# Nanobody design against a helical patch of a GNAT acetyltransferase

The site poses a problem of mixed chemistry: a mostly helical surface where valine, leucine and tyrosine lie among threonines and charged side chains. A binder has to cover the nonpolar groups without stranding the polar ones away from water.

The target is a GNAT family N-acetyltransferase from the Bacteroidota/Chlorobiota group: MTIRQATVADYDRIAQLFRNTILNVNIRHYSPEQVKVWSERVKDTPRWLRKITDQYFLLVEDGDELQGMGSITPDGYLDMMYVSHLHQGKGIARMLVEKLEAFARKREVSLIRVDVSLTARPFFERMGFRIVRPQKVEMDGLIFDNFVMEKQL

The starting nanobody is: EVQLVESGGGTVQPGGSLRLSCEVSGTIFRIYFMGWDRQAPGKQRELVATIADDGTKIYADSVKGRFAISRDKDKNTVYLEMNNLKPEDTAVYYCDVYARLPGGTKGTPSWGQGTQVTVSS

Folding the sequences together gives this model.
Amino acid sequence: MTIRQATVADYDRIAQLFRNTILNVNIRHYSPEQVKVWSERVKDTPRWLRKITDQYFLLVEDGDELQGMGSITPDGYLDMMYVSHLHQGKGIARMLVEKLEAFARKREVSLIRVDVSLTARPFFERMGFRIVRPQKVEMDGLIFDNFVMEKQL
Amino acid sequence: EVQLVESGGGTVQPGGSLRLSCEVSGTIFRIYFMGWDRQAPGKQRELVATIADDGTKIYADSVKGRFAISRDKDKNTVYLEMNNLKPEDTAVYYCDVYARLPGGTKGTPSWGQGTQVTVSS
């Protein structure tokens, strides 16, 4: 199991992980229509290439298998956190958060902010994030409940 | 400060070919990736193809095997060879670039004016 920074060459594998995690994990808390709409957001390829280019974007791999990904902007917005439904409970999300927090500390960022799904909320609470407020996000006419969470470093 | 000039559009019959080109100029520190989007009447703009500074090429599924993207690094010019054109390829094609400008800390997107491609029966 290795952790490395993503490049744009990883886009197809990143997109597949994003879709598969949403369809197989987030379905626990979101409707089939919601997970379909959410999973299709990765089709905005230019936007995702910009995320990979501009953010500290980490991949967790074992051989050729991409098991998880996480990313943070230079100013402390934790944008991506997805772990394969086949590799849950292996501490992958914890490893990613710890690396992203270390990056933020090196940049002297004092506050990490994250938009957290209903599915991911318990994990972020265990990692020391607190809820700032619940929120509703609209995608393609559908409303998604989630949480604004943050962690003081 | 980035300028993009597209050329090569036009009208062709189904099965025909066109080659688009886009020359990128201006004061640029680094080009991260460049390529082509398109927008057909009544539809959202979509990615067609992009090429990254490391040579990685990404294509929309609808054009794989028919379109080829390439880049001349000496001239900052990107090309799109479009073969076996279909009526559903009719659109305005926009050159795009994601580049870091001098003094910038992240990329800045830029788009050209677009060039019309029409595939008519």

Every structure and every effect on binding described here is computed, with no experiment behind it. Numbering runs sequentially along each chain, without an antibody scheme. Each mutant is made from, and compared with, the best design so far, called the working design.

## 1. Tyr32Arg and Ile58Tyr

Tyr32 in CDR1 rests against target Thr53, and Ile58 in CDR2 against target Tyr11 and Leu49. When Tyr32Arg and Ile58Tyr are introduced, predicted binding improves, and both are carried forward.

Arg32 keeps the contact with target Thr53, hydrogen-bonds to its backbone and forms a salt bridge with target Asp54. Tyr58 lies against target Tyr11 and Thr45. Nearby, binder Phe33 gains target Thr53, binder Leu47 gains target Leu49, and binder Thr56 moves from target Val8 and Ala9 to Thr7. Binder Gly107 loses its backbone hydrogen bond to target Asp54. Arginine plausibly helps by serving a backbone carbonyl and a carboxylate at once, though the two changes cannot be credited separately.

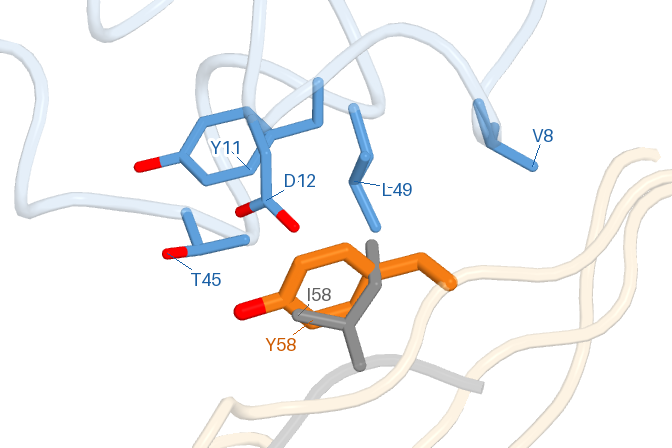
Ile58Tyr near target Tyr11, Thr45 and Leu49, with the old side chain gray, the new one orange and target residues blue. These views use one predicted model apiece and draw its polar contacts as dashes; a bond that most other predictions lack is treated as absent in the text.

## 2. Arg32Tyr and Phe33Met

Arg32Tyr replaces the partner of target Thr53 and Asp54, while Phe33Met replaces the CDR1 ring covering target Leu49, Arg50 and Thr53. The computed effect on binding is a large reduction, so the working design stands. The mutant cannot be placed reliably on the target. Losing a charge pair and a rigid ring together is a likely cause.

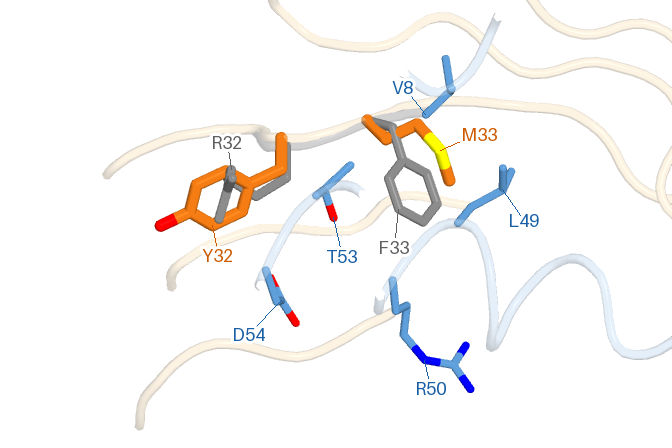
Phe33Met and Arg32Tyr, laid onto the earlier pose, near target Leu49, Arg50, Thr53 and Asp54.

## 3. Ala52Pro and Tyr58Phe

In CDR2, Ala52 touches target Val8, and Tyr58 touches target Tyr11 and Thr45. The Ala52Pro and Tyr58Phe mutant is expected to lose much affinity and is set aside. Its binding geometry is uncertain. Proline may distort the loop, or the tyrosine hydroxyl may matter.

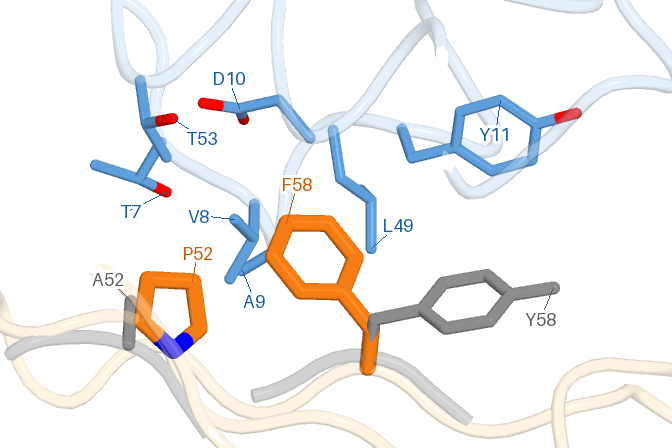
Tyr58Phe and Ala52Pro, laid onto the earlier pose, near target Val8, Tyr11 and Leu49.

## 4. Arg32Phe and Thr105Asp

Arg32Phe alters the residue bonded to target Thr53 and Asp54, and Thr105Asp alters a CDR3 residue with no lasting target contact. The modelled result is a large loss of binding, and neither is kept. No dependable complex emerges. Phenylalanine cannot form the salt bridge, which may account for part of the loss.

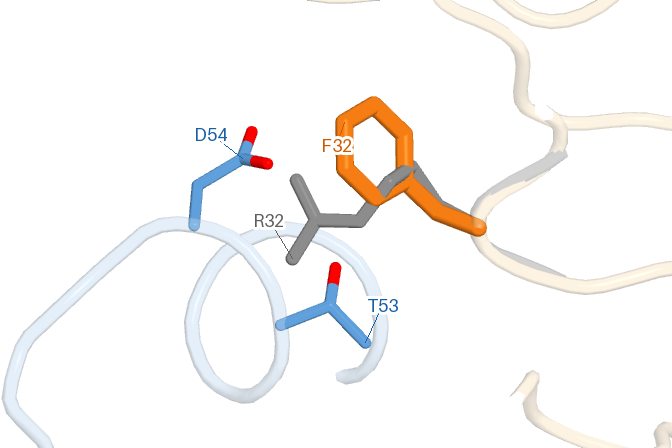
Arg32Phe, laid onto the earlier pose, beside target Thr53 and Asp54.

## 5. Arg32Leu and Tyr58Ile

Arg32Leu changes the contact with target Thr53 and Asp54, and Tyr58Ile the contact with target Tyr11 and Thr45. The pair is predicted to weaken binding and is dropped.

Leu32 only grazes target Thr53 and Asp54, while Ile58 returns to target Tyr11 and Leu49. Binder Leu47 and Thr50 both lose target Leu49. As at the start, binder Thr56 meets target Val8 and Ala9, and binder Lys106 meets target Asp54. Those restored contacts apparently do not compensate for the polar bonds and packing given up.

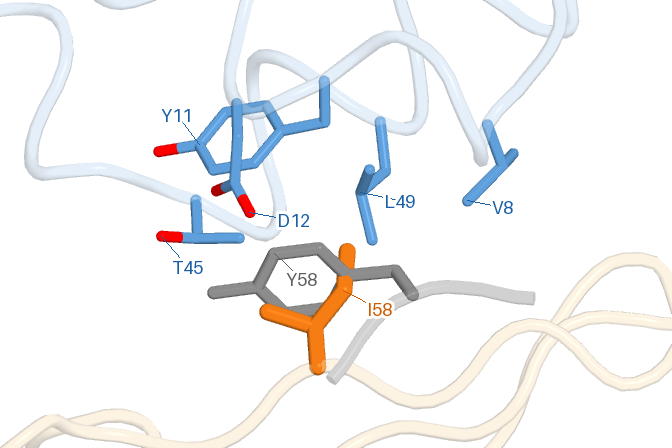
Tyr58Ile near target Tyr11, Thr45 and Leu49.

## 6. Ala52Ser and Asp54Glu

Binder Ala52 sits against target Val8, and the binder's own Asp54, in CDR2, brushes target Thr7. With Ala52Ser and Asp54Glu introduced, predicted binding is much weaker, and the working design is retained. No trustworthy pose explains this, although a hydroxyl may be poorly accommodated against valine.

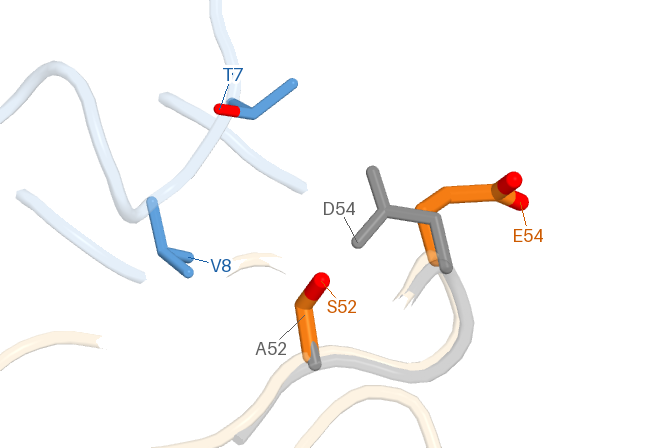
Binder Asp54Glu and Ala52Ser, laid onto the earlier pose, beside target Thr7 and Val8.

## 7. Arg32Phe and Ala52Leu

Arg32Phe puts a ring where arginine meets target Thr53 and Asp54, and Ala52Leu enlarges the side chain facing target Val8. The effect on computed binding is a steep reduction, and both are discarded. The complex is unresolved, but leucine may crowd the valine, compounding the loss of the salt bridge.

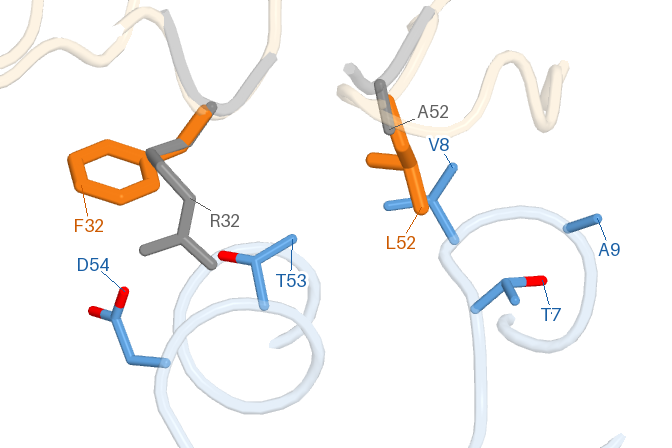
Arg32Phe and Ala52Leu, laid onto the earlier pose, near target Val8, Thr53 and Asp54.

## 8. Phe33Thr and Asp54Gly

Binder Phe33 covers target Leu49, Arg50 and Thr53, while binder Asp54 skims target Thr7. The Phe33Thr and Asp54Gly mutant is expected to have far less affinity and is not kept. Its placement is unreliable. Threonine is probably too small to replace the ring, and glycine may loosen CDR2.

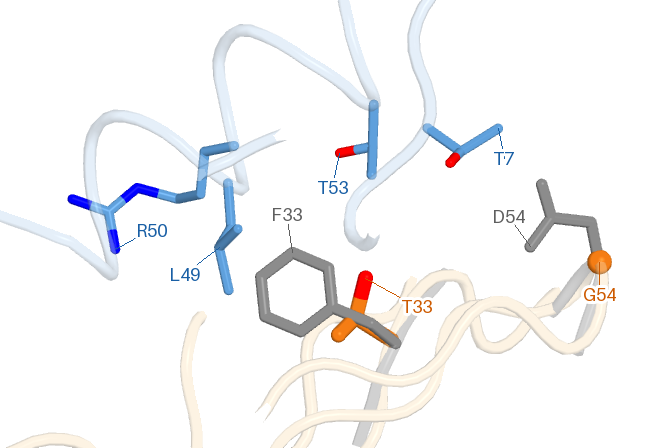
Binder Phe33Thr and Asp54Gly, laid onto the earlier pose, near target Thr7, Leu49, Arg50 and Thr53.

## 9. Lys57Met and Gly104Ser

Lys57Met changes a CDR2 residue in glancing contact with target Val8 and Ala9, and Gly104Ser a CDR3 residue with no consistent partner. The result is a gain in predicted binding, and both enter the working design. Met57 remains as marginal as the lysine, and Ser104 finds no steady partner, so the contacts do not explain the gain.

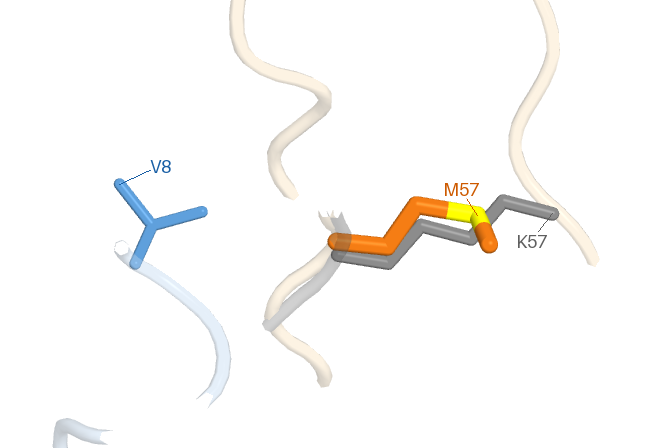
Lys57Met beside target Val8.

## 10. Arg32His and Thr56Ile

Arg32His shortens the side chain reaching target Thr53 and Asp54, and Thr56Ile makes the CDR2 contact with target Thr7 nonpolar. The pair is predicted to weaken binding greatly and is dropped. No clear binding mode is found. Histidine, mostly uncharged at neutral pH, probably cannot take over the salt bridge, while the role of Ile56 is unknown.

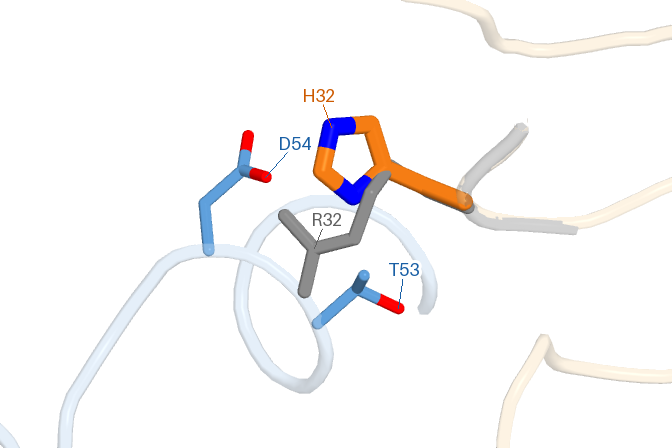
Arg32His, laid onto the earlier pose, beside target Thr53 and Asp54.

## 11. Thr50Val and Tyr59Phe

In CDR2, Thr50 rests on target Leu49, and Tyr59 just reaches target Asp12. When Thr50Val and Tyr59Phe are introduced, modelled binding improves, and this becomes the working design.

Both new residues keep their predecessors' contacts, while binder Phe33 loses target Thr53. Valine has threonine's shape with a methyl in place of the hydroxyl, which plausibly suits a leucine neighbor and lowers the cost of shedding water. Phe59 may also contribute.

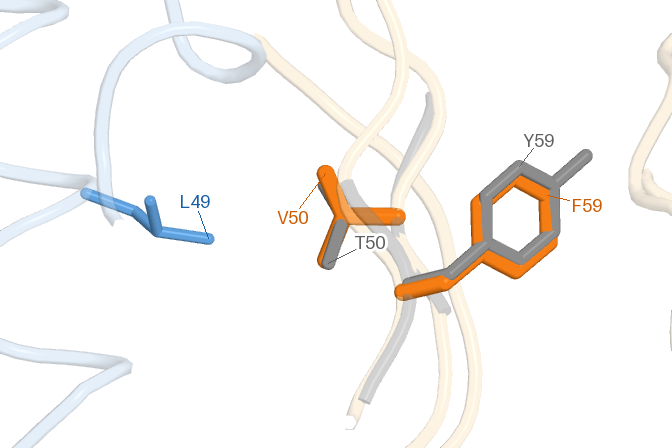
Thr50Val and Tyr59Phe with target Leu49.

## 12. Phe33Val and Ala52Leu

Phe33Val shrinks the side chain on target Leu49 and Arg50, and Ala52Leu enlarges the one on target Val8. The computed effect is a sharp reduction in binding, and neither is adopted. Without a credible pose, a gap at binder position 33 and crowding at 52 remain conjectures.

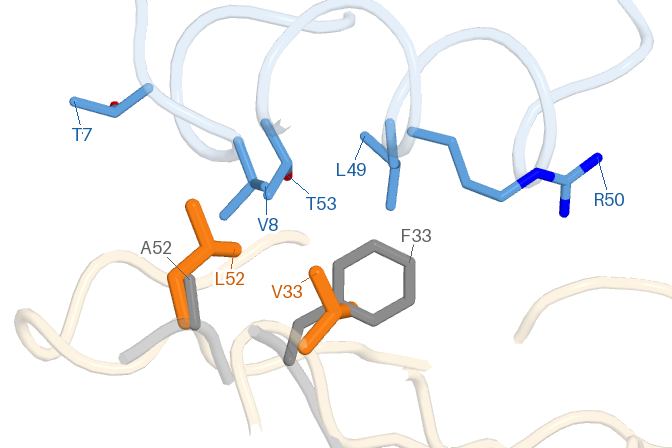
Phe33Val and Ala52Leu, laid onto the earlier pose, near target Val8, Leu49 and Arg50.

## 13. Arg32Asn and Tyr98Lys

Binder Arg32 pairs with target Asp54. Tyr98 in CDR3 hydrogen-bonds to the same aspartate and lies against it and target Arg50. The Arg32Asn and Tyr98Lys mutant is expected to lose a great deal of affinity and is set aside.

Its contacts cannot be assigned with confidence. Lysine could in principle pair with the aspartate, but it lacks the ring's flat surface and may be repelled by target Arg50. Asparagine lacks arginine's reach and charge.

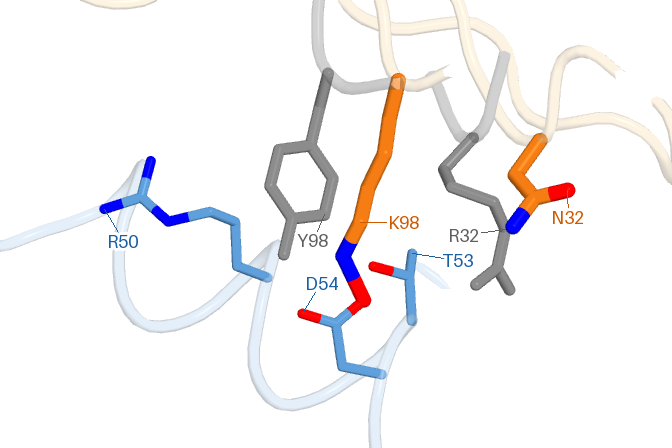
Tyr98Lys and Arg32Asn near target Arg50, Thr53 and Asp54.

## 14. Val50Thr and Tyr58Ile

Binder Val50 touches target Leu49, and binder Tyr58 now spans target Tyr11, Thr45 and Leu49. Val50Thr and Tyr58Ile restore the starting residues. The result is a large loss of predicted binding, so the working design stays.

Thr50 scarcely reaches target Leu49, and Ile58 retains only that leucine, which binder Leu47 loses. Binder Thr56 gains target Val8 and Ala9, while the unchanged Arg32 loses its salt bridge and backbone hydrogen bond. This suggests that CDR2 packing helps position CDR1 for its polar contacts.

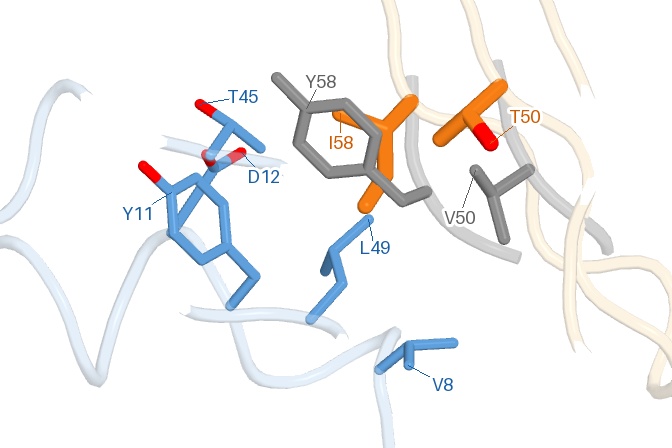
Tyr58Ile and Val50Thr near target Tyr11, Thr45 and Leu49.

## 15. Thr56Glu and Tyr58Val

Thr56Glu adds charge at the contact with target Thr7, and Tyr58Val replaces the ring on target Tyr11, Thr45 and Leu49. The pair is predicted to weaken binding severely and is discarded. No reliable arrangement results. Valine is probably too short to span these partners, and the glutamate's share cannot be separated.

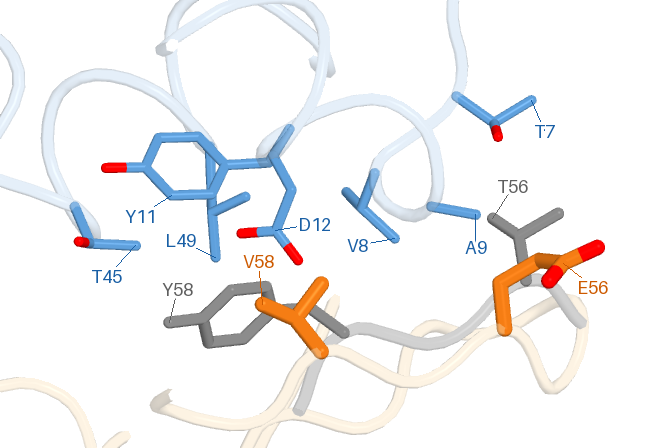
Tyr58Val and Thr56Glu, laid onto the earlier pose, near target Thr7, Tyr11, Thr45 and Leu49.

## 16. Phe33Trp and Tyr58Val

Binder Phe33 covers target Leu49 and Arg50, and binder Tyr58 covers target Tyr11, Thr45 and Leu49. With Phe33Trp and Tyr58Val introduced, computed binding is far weaker, and neither is kept.

Trp33 holds target Leu49 and hydrogen-bonds to target Thr53, but gives up target Arg50. Val58 trades its position's former partners for target Val8, and binder Thr56 gains target Val8 and Ala9. Again Arg32 loses both polar bonds, and binder Leu47 loses target Leu49. The resemblance to mutant 14 points toward the smaller residue at 58, without clearing tryptophan.

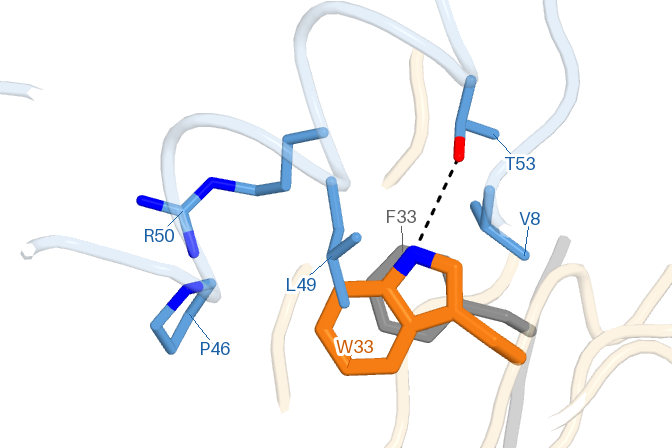
Phe33Trp near target Leu49, Arg50 and Thr53.

## 17. Phe59Leu and Tyr98Lys

Phe59Leu alters a faint contact with target Asp12, and Tyr98Lys replaces the ring against target Arg50 and Asp54. The effect on modelled binding is a large reduction, leaving the working design in place. The pose is indeterminate. Loss of the tyrosine's packing and hydrogen bond seems the likelier cause, though Tyr98Lys is not tested alone.

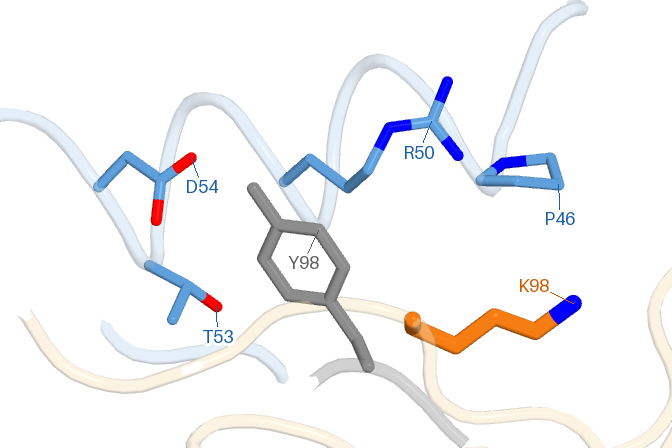
Tyr98Lys, laid onto the earlier pose, near target Arg50, Thr53 and Asp54.

## 18. Asp54Lys and Met57Phe

Binder Asp54 lightly touches target Thr7, as binder Met57 does target Val8 and Ala9. The Asp54Lys and Met57Phe mutant is expected to lose affinity and is not adopted. Lys54 has no persistent target contact, and Phe57 stays peripheral, so the contacts offer little explanation.

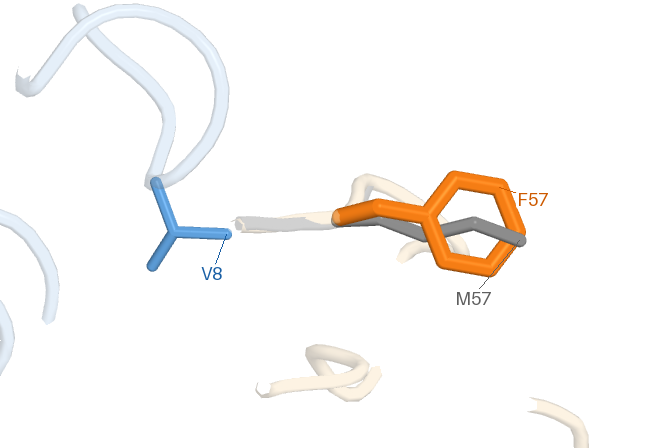
Met57Phe beside target Val8.

## What the target asks of a binder

The best design is mutant 11, carrying Tyr32Arg, Thr50Val, Lys57Met, Ile58Tyr, Tyr59Phe and Gly104Ser. It is predicted to bind far better than the start, and its interface is modelled with confidence.

Its sequence is: EVQLVESGGGTVQPGGSLRLSCEVSGTIFRIRFMGWDRQAPGKQRELVAVIADDGTMYFADSVKGRFAISRDKDKNTVYLEMNNLKPEDTAVYYCDVYARLPGSTKGTPSWGQGTQVTVSS

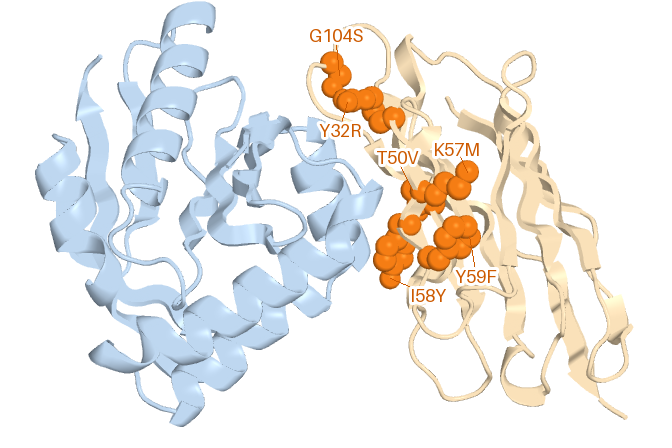
The whole final complex, with the target pale blue, the binder pale orange and side chains that differ from the start as orange spheres.

The predictions favor two polar partners for target Asp54: an arginine at binder position 32, which also reaches the backbone of target Thr53, and a tyrosine at 98, which also lies against target Arg50. Around target Leu49 they favor a largely nonpolar cluster of binder Phe33, Val50, Tyr58 and framework Leu47. Tyr58 extends that cover to target Tyr11 and Thr45 and appears to help keep Arg32 in place.

At the edge, the favored design has a small Ala52 against target Val8 and Thr56 against target Thr7. Framework Lys64 forms a salt bridge with target Asp12, while framework Asp61 places a like charge near that aspartate, a possible liability that remains untested.

The predictions disfavor mutants that replace binder Arg32, Phe33 or Tyr58, put lysine at 98, or put serine, proline or leucine at 52. Because every change comes paired with another, these preferences are inferences, firmest where the loss recurs with different partners.